The target is a peptidase inhibitor family I36 protein from Streptomyces.

Target sequence: MRVQLATLGSAAALVLALGTASAQPASAAPAAGWDRCPNGYFCIFDGVDGNGTIAWFRSGSPDLRGQSMDNRTSSYWNRNGDQWALYDGYNYGSGCFTVHSGARANLPSRFPSLDNVFSSLQKGGCG

Starting nanobody, numbered sequentially along the chain: QVQLVETGGGLVQAGGSLRLSCVASGGTDSIYAIGWFRQAPGKERDFVAGIEWRDGSTYYQDSVKGRFTISRDNAKNTVYLQMNSLKPEDTAVYYCKADVYVDYRHYRFPYVWGRGTLVTVSS

A model of the two together, with the target as the first chain:
């Protein structure tokens, strides 16, 4: 008879493999998706819902190839206190898109023409 | 294309209140956010408060939290800034800004500014 492990997905701190995690002080599995974005940072993700490769910033990047995120952003979360500008060109060039403090979205569903287009970003909104 | 008109500025004593209005017209279906900014003489234009068009989420600069409230009336395409407990350092020209989403393959202008309304807070 094969033993099947049931995953109780939403409980923070639960690691269900082999049951040994219950003997440890409140260790949490890393939160999936959005919660990987540190407080005080601007975060971009190559998947929707904060999934996939993450990069985070306090001031910006003139070239997202440096973070392996060029043309890969599919969601974002601005946990920084300022507006941020995302650009489809390098060095803050070409089209500009403003993200307000606290704003979070999936690009394919909300702003489909902006999915996978950004190449630079910086603190401070467009214009 | 989107146009914005601010009203409600004026002279008020410290501790008083004002309500600013930003009326949007023309192409308003493309707006995804509206914000209030202010510019004191000799200073750069600073963010004050913003509101997301779709879900109504609001954002505030720390210096105005608890004193200012941004809100909207979608039927009137109007965003309000209720300013309470005003201080002399709130004196500025207040501008409304709309962030607009268009097909970025054409690189159209992604924002519009209003003309501004002056707020003067006397001590």
């Amino acid at each position: 008879m094969r033993v099947q492990l049931a995953t109780l997905g939403s409980a923070a701190a639960l690691v269900l493999a082999l049951g040994t995690a219950s003997a440890q002080p409140a260790s949490a599995a890393p939160a999936a998706g959005w919660d990987r974005c540190p407080n005080g940072y601007f975060c971009i993700f190559d998947g929707v819902d904060g999934n996939g490769t993450i990069a985070w910033f306090r001031s910006g990047s003139p070239d997202l190839r440096g973070q392996s995120m060029d043309n890969r952003t599919s969601s974002y979360w601005n946990r920084n206190g300022d507006q941020w500008a995302l650009y489809d060109g390098y060095n803050y060039g070409s089209g500009c898109f403003t993200v307000h403090s606290g704003a979070r979205a999936n690009l394919p569903s909300r702003f489909p023409s902006l999915d996978n287009v950004f190449s630079s970003l910086q603190k401070g909104g467009c214009g | 294309q989107v146009q914005l008109v601010e009203t409600g500025g004026g002279l008020v004593q410290a501790g008083g209140s004002l309500r600013l209005s930003c009326v949007a017209s023309g192409g308003t279906d493309s707006i995804y956010a509206i914000g209030w900014f202010r510019q004191a003489p000799g200073k750069e234009r600073d963010f004050v408060a913003g509101i997301e068009w779709r879900d109504g989420s609001t954002y505030y600069q720390d210096s105005v939290k608890g004193r200012f409230t941004i809100s909207r009336d979608n039927a009137k395409n109007t965003v309000y800034l209720q300013m309470n407990s005003l201080k002399p350092e709130d004196t500025a020209v207040y501008y409304c800004k709309a962030d607009v989403y268009v097909d970025y393959r054409h690189y159209r202008f992604p924002y519009v500014w209003g003309r501004g309304t002056l707020v003067t807070v006397s001590s």

All structures and binding effects here are computed, and none is measured.

## Trial 1: Y32M

The binder's Tyr32, in CDR1, packs against target Phe97 and Phe111 and hydrogen-bonds to the backbone of Thr98. The Y32M variant's affinity is estimated to be much lower than that of the starting nanobody, which remains the working design. No reliable binding pose emerges. Methionine is hydrophobic, but it lacks the ring and hydroxyl that probably suit this spot.

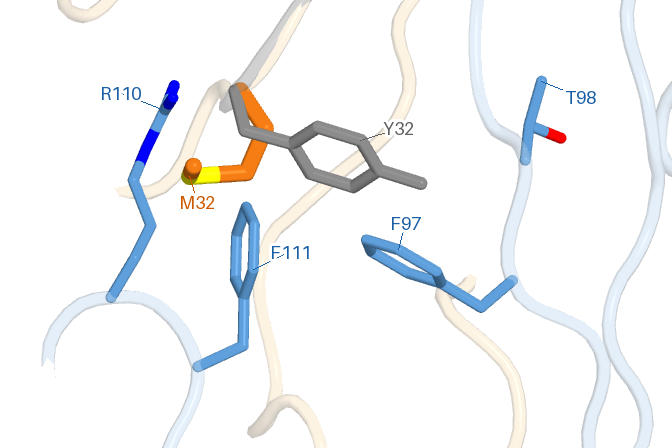
Y32M laid onto the earlier pose near target Phe97, Thr98 and Phe111, with the old side chain gray, the new one orange and target residues blue. In every panel, a dashed line is a polar contact in that particular model; the text goes by what most predictions agree on, which may be fewer bonds.

## Trial 2: Y32F, R54S, Y104F and Y111E

Besides Tyr32, this changes CDR2's Arg54, which lies against the like-charged target Arg110, and two CDR3 residues: Tyr104, on target Leu114, and Tyr111, on target Cys126 and Gly127. Here's my read on the set: probably a large loss in affinity. The complex cannot be placed with confidence, and no single substitution can be blamed.

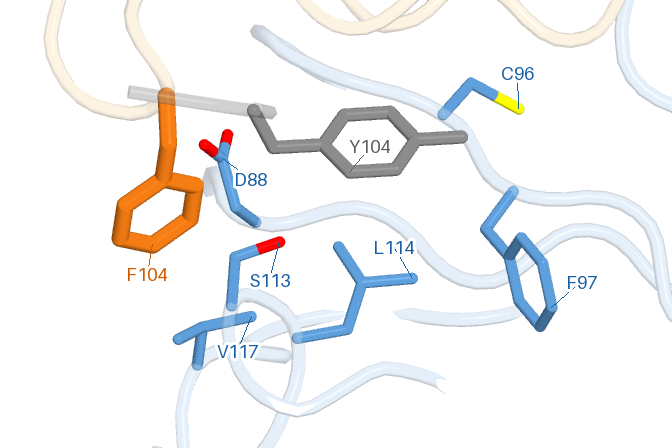
Y104F, with target residues including Ser113, Leu114 and Val117.

## Trial 3: Y111R

Tyr111, which rests on Cys126 and Gly127 at the end of the target chain, now changes alone. In the Y111R variant, the binder's predicted hold on the target is far weaker. There is no dependable pose to inspect. A flexible, charged arginine may be a poor substitute for a flat ring lying on this backbone-rich surface.

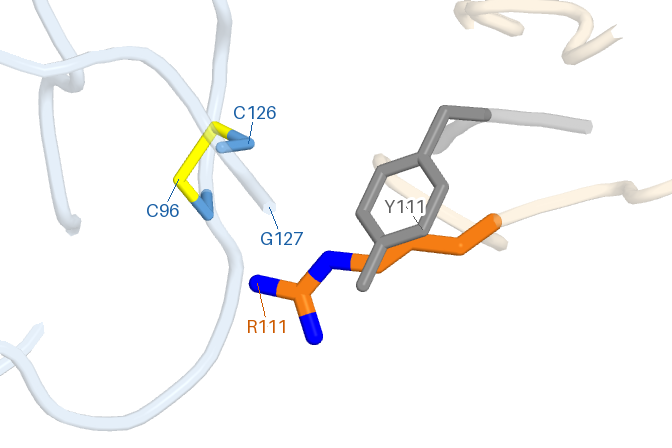
Y111R beside target Cys96, Cys126 and Gly127.

## Trial 4: Y111S

Serine replaces the same tyrosine on target Cys126 and Gly127, keeping a hydroxyl but removing the ring. The Y111S variant's affinity is estimated to fall far below the working design's. Its binding pose is again uncertain. I infer that, in this arrangement, a hydroxyl on a short side chain cannot make up for the lost packing.

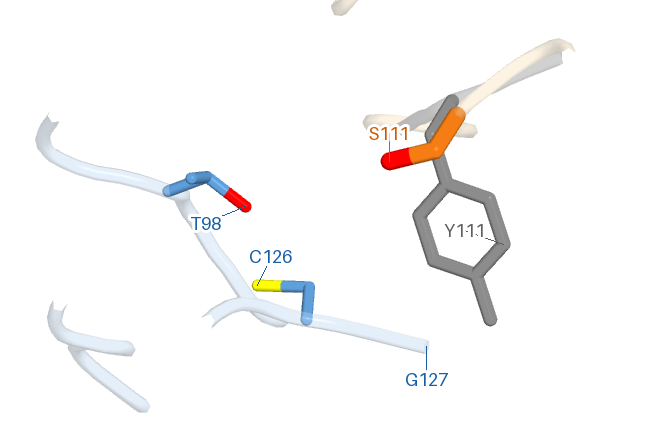
Y111S beside target Thr98, Cys126 and Gly127.

## Trial 5: A33K

Ala33 in CDR1 packs directly against target His100. My read on A33K is a large predicted drop in affinity. No convincing complex forms. Where a methyl group already reaches the target, there may be too little room for lysine and its charge.

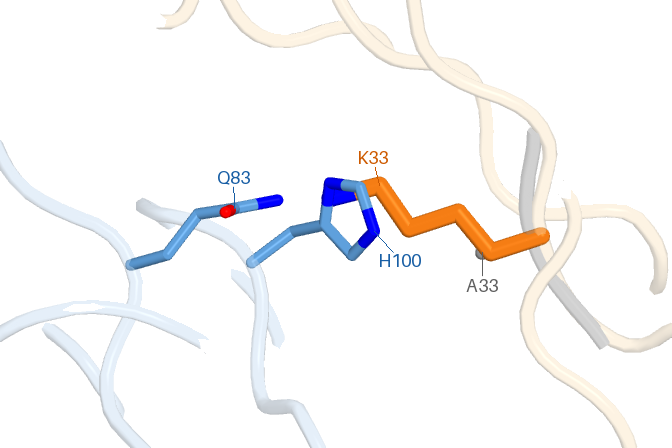
A33K laid onto the earlier pose, near target Gln83 and His100.

## Trial 6: Y111F

This substitution removes only the hydroxyl from the ring that covers target Cys126 and Gly127. In the Y111F variant, the binder's computed hold is essentially unchanged, and the working design keeps tyrosine. Phenylalanine packs on the same two residues, while the binder's Tyr101 picks up target Pro112. Together with the arginine and serine results, this suggests that the ring is what matters in this pose.

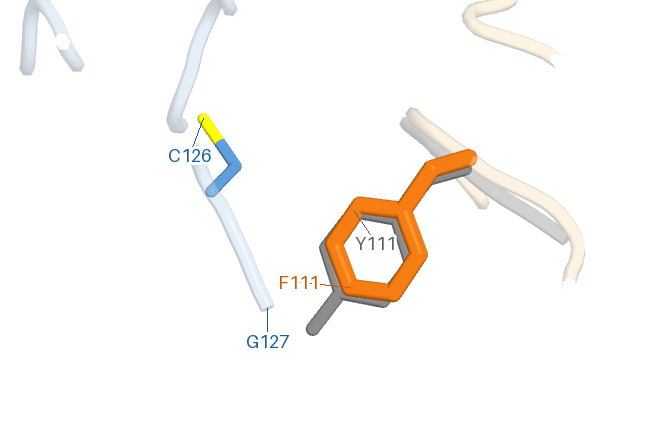
Y111F beside target Cys126 and Gly127.

## Trial 7: Y101H

Tyr101 in CDR3 packs against target Phe111 and Leu114 and hydrogen-bonds to both the backbone and side chain of Ser113. The Y101H variant's affinity is estimated to be much lower than the working design's. The pose becomes unreliable. Histidine is smaller and more polar, so it probably cannot cover the hydrophobic patch and reach Ser113 as tyrosine does.

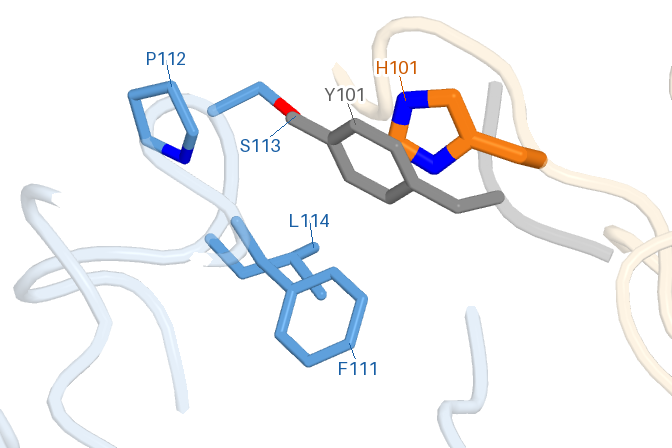
Y101H with target Phe111, Pro112, Ser113 and Leu114.

## Trial 8: R108Y

Arg108 in CDR3 makes no consistent contact with the target. Here's my read on R108Y: probably a gain in affinity, and it joins the working design. Tyr108 has no lasting target contact either, though the binder's Tyr101 now packs on target Pro112. That contact also appeared with Y111F without any benefit, so the contacts don't explain the gain.

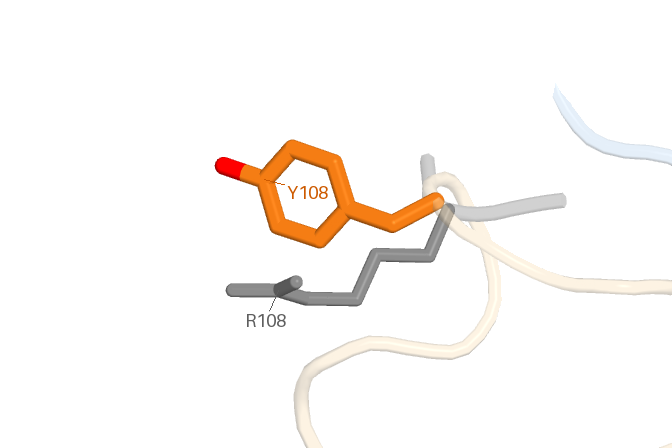
R108Y, with no target residue close enough to be drawn.

## Trial 9: Y104W

In the current working design, Tyr104 only grazes target Ser113. With Y104W, the binder's modelled hold is weaker, so tyrosine stays. Tryptophan packs against target Asp88, Gly95, Ser113, Leu114 and Val117, but the binder's neighboring Asp103 loses its backbone hydrogen bond to Ser113. Fitting the larger ring may displace the loop at a cost that the extra packing does not repay.

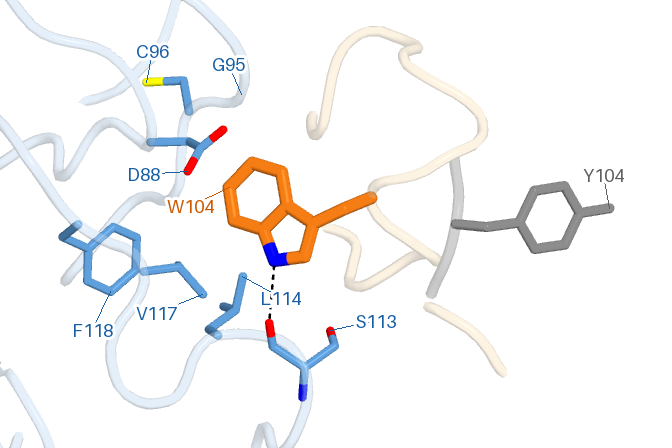
Y104W, with the old binder laid onto the new pose, near target Asp88, Gly95, Ser113, Leu114 and Val117.

## Trial 10: Y32V, D99Q, D103N and Y111V

Tyr32 and Tyr111 still have their original contacts. In CDR3, Asp99 packs on target Thr98 and hydrogen-bonds to His100, while the backbone of Asp103 bonds to target Ser113. This variant's affinity is estimated to be far below the working design's. No trustworthy pose is found. Losing two interface rings is a plausible cause, but their effects cannot be separated from those of the aspartate substitutions.

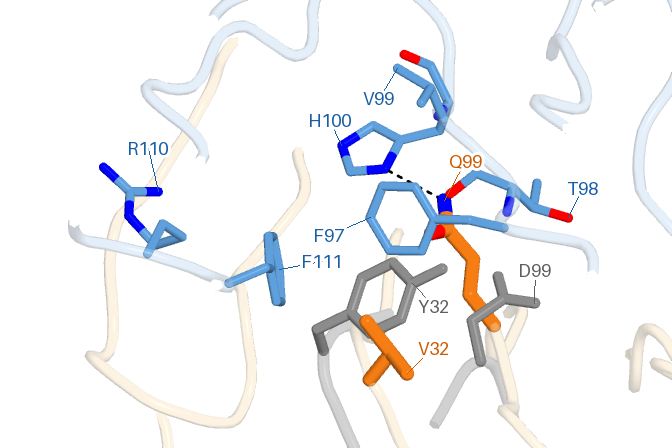
D99Q and Y32V, with target residues including Phe97, Thr98, His100 and Phe111.

## Trial 11: Y32W, Y59Q, Y101D and Y111F

Tyr32 sits on target Phe97 and Phe111, and CDR2's Tyr59 touches His100 and Ser101, hydrogen-bonding to the histidine. Tyr101 covers target Phe111 through Leu114, and Tyr111 lies on the chain end. My read on replacing all four is probably a severe loss in affinity. The binding mode is left unresolved. Y111F was tolerated alone earlier, which casts suspicion on the other three without singling one out.

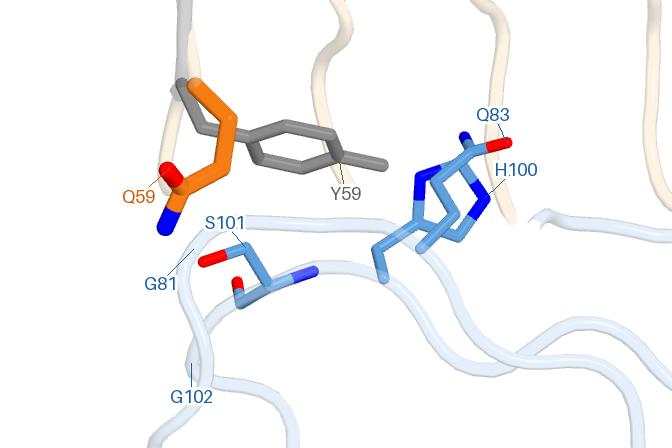
Y59Q laid onto the earlier pose, near target Gln83, His100, Ser101 and Gly102.

## Trial 12: G50V

Gly50 in CDR2 has no side chain and no regular contact with the target. In the G50V variant, the binder's predicted hold is stronger, and valine is carried forward. Val50 packs on target His100, which the binder's Ala33 and Tyr59 stop packing against. The binder's Phe37 replaces its Phe47 against target Gln83, and Asp103 gains a hydrogen bond to target Ser113. A compact hydrophobic group probably fills a gap beside the histidine.

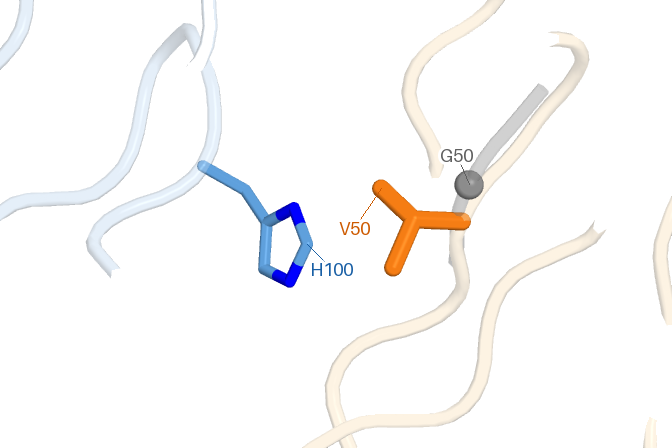
G50V beside target His100.

## Trial 13: H106R, F109L, P110R and Y111D

All four substitutions are in CDR3. His106 and Phe109 have no stable target contacts, Pro110 packs on target Cys96, and Tyr111 lies on Cys126 and Gly127. This variant's affinity is estimated to be much higher than the working design's, and all four are kept.

The pose shifts. Leu109 packs on target Phe97 and Thr98 and forms a backbone-to-backbone hydrogen bond with Cys96. Asp111 packs on target Gly125 and Gly127 and hydrogen-bonds to the Gly127 backbone through both its own backbone and its side chain. The two new arginines only brush the target.

Elsewhere, the binder's Arg54 leaves target Arg110, and Asp55 forms a salt bridge with that arginine. The binder's Phe47 reaches target Ser101, Tyr32 loses its bond to target Thr98, and Asp46 comes near the like-charged target Asp82. Backbone pairing and better charge matching around the target arginine may explain the gain, but no one substitution can take the credit.

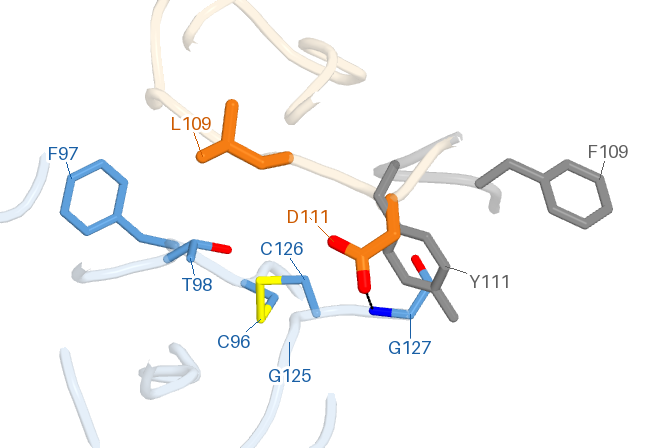
Y111D and F109L, with the old binder laid onto the new pose, near target Cys96, Phe97, Thr98 and Gly125 through Gly127.

## Trial 14: V50Y

The binder's Val50 still packs on target His100. Here's my read on V50Y: probably a loss in affinity, so valine stays. Tyrosine touches the same histidine and adds no new partner. Since valine outperforms both glycine and tyrosine, the space seems to suit a modest side chain.

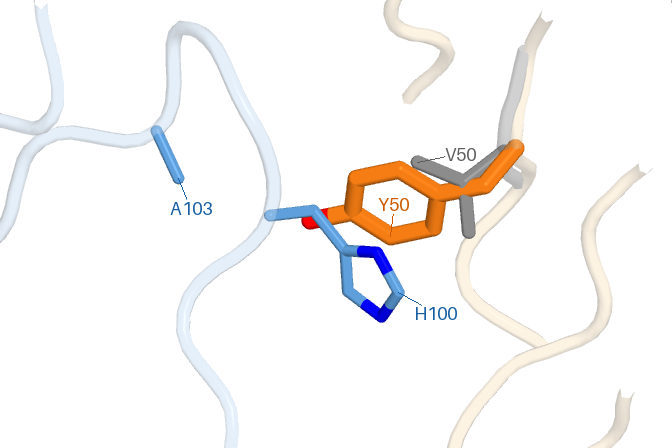
V50Y near target His100 and Ala103.

## Trial 15: Y59M

The binder's Tyr59 now rests on target Gly102 and Ala103. In the Y59M variant, the computed hold is about the same, and the working design is left as it is. Methionine packs on the same pair. These small residues appear to need only nonpolar cover, which either side chain supplies.

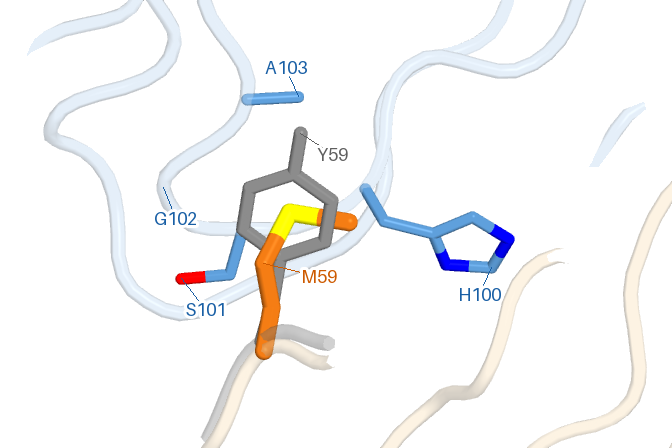
Y59M beside target His100, Ser101, Gly102 and Ala103.

## Trial 16: D111L

The binder's Asp111 packs on target Gly125 and Gly127 and hydrogen-bonds to the Gly127 backbone. The D111L variant's affinity is estimated to be much lower than the working design's, so aspartate stays. Leucine packs on Gly125 and Cys126, and its backbone bonds to Cys126 instead. The binder's Tyr32 gains target His100, and Asp46 moves away from target Asp82, without rescuing the result. Leucine is similar in size to aspartate, so the lost bonds to Gly127 probably matter in this shifted pose.

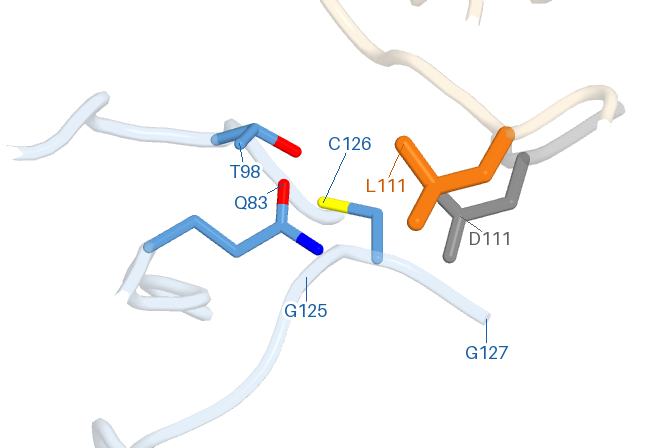
D111L near target Gly125, Cys126 and Gly127.

## What the predictions favor

The best design comes from trial 13 and carries G50V, H106R, R108Y, F109L, P110R and Y111D. It has a confidently modelled interface and is predicted to bind far better than the starting nanobody.

Final sequence: QVQLVETGGGLVQAGGSLRLSCVASGGTDSIYAIGWFRQAPGKERDFVAVIEWRDGSTYYQDSVKGRFTISRDNAKNTVYLQMNSLKPEDTAVYYCKADVYVDYRRYYLRDVWGRGTLVTVSS

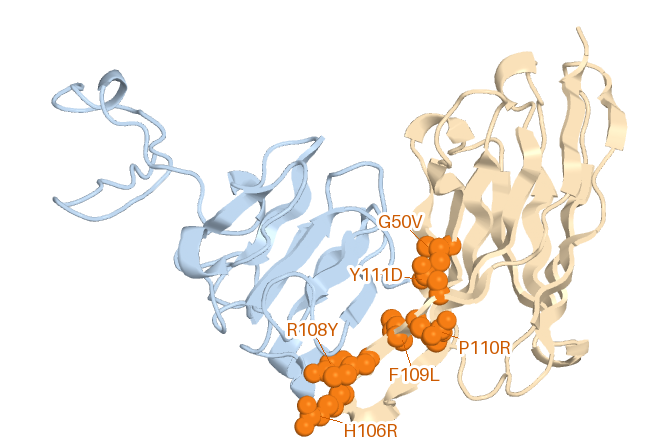
The whole final complex, with the target pale blue, the binder pale orange and side chains that differ from the start as orange spheres.

The predictions favor aromatic cover for the target's hydrophobic patch. The binder's Tyr32 packs on Phe97 and Phe111, and Tyr107 covers both along with Pro112 and Leu114, taking over the area Tyr101 originally held. The binder's Tyr108 now packs on target Asp88 and Gly95 and hydrogen-bonds to the aspartate. Beside it, a hydrophobic Leu109 covers target Phe97 and Thr98 while pairing with the Cys96 backbone.

Target His100 suits a compact valine at binder position 50 and a hydrogen bond from Asp99. Target Arg110 is met by the binder's acidic Glu52 and Asp55, and target Gln83 by Phe37 and Lys97. Position 59 accepts tyrosine or methionine. What position 111 needs depends on the pose: an aromatic ring in the original one, and a hydrogen-bonding aspartate in the shifted one.

In the original pose, the predictions argue against methionine at binder position 32, lysine at 33, histidine at 101, tryptophan at 104, and arginine or serine at 111. In the shifted pose, they disfavor tyrosine at 50 and leucine at 111.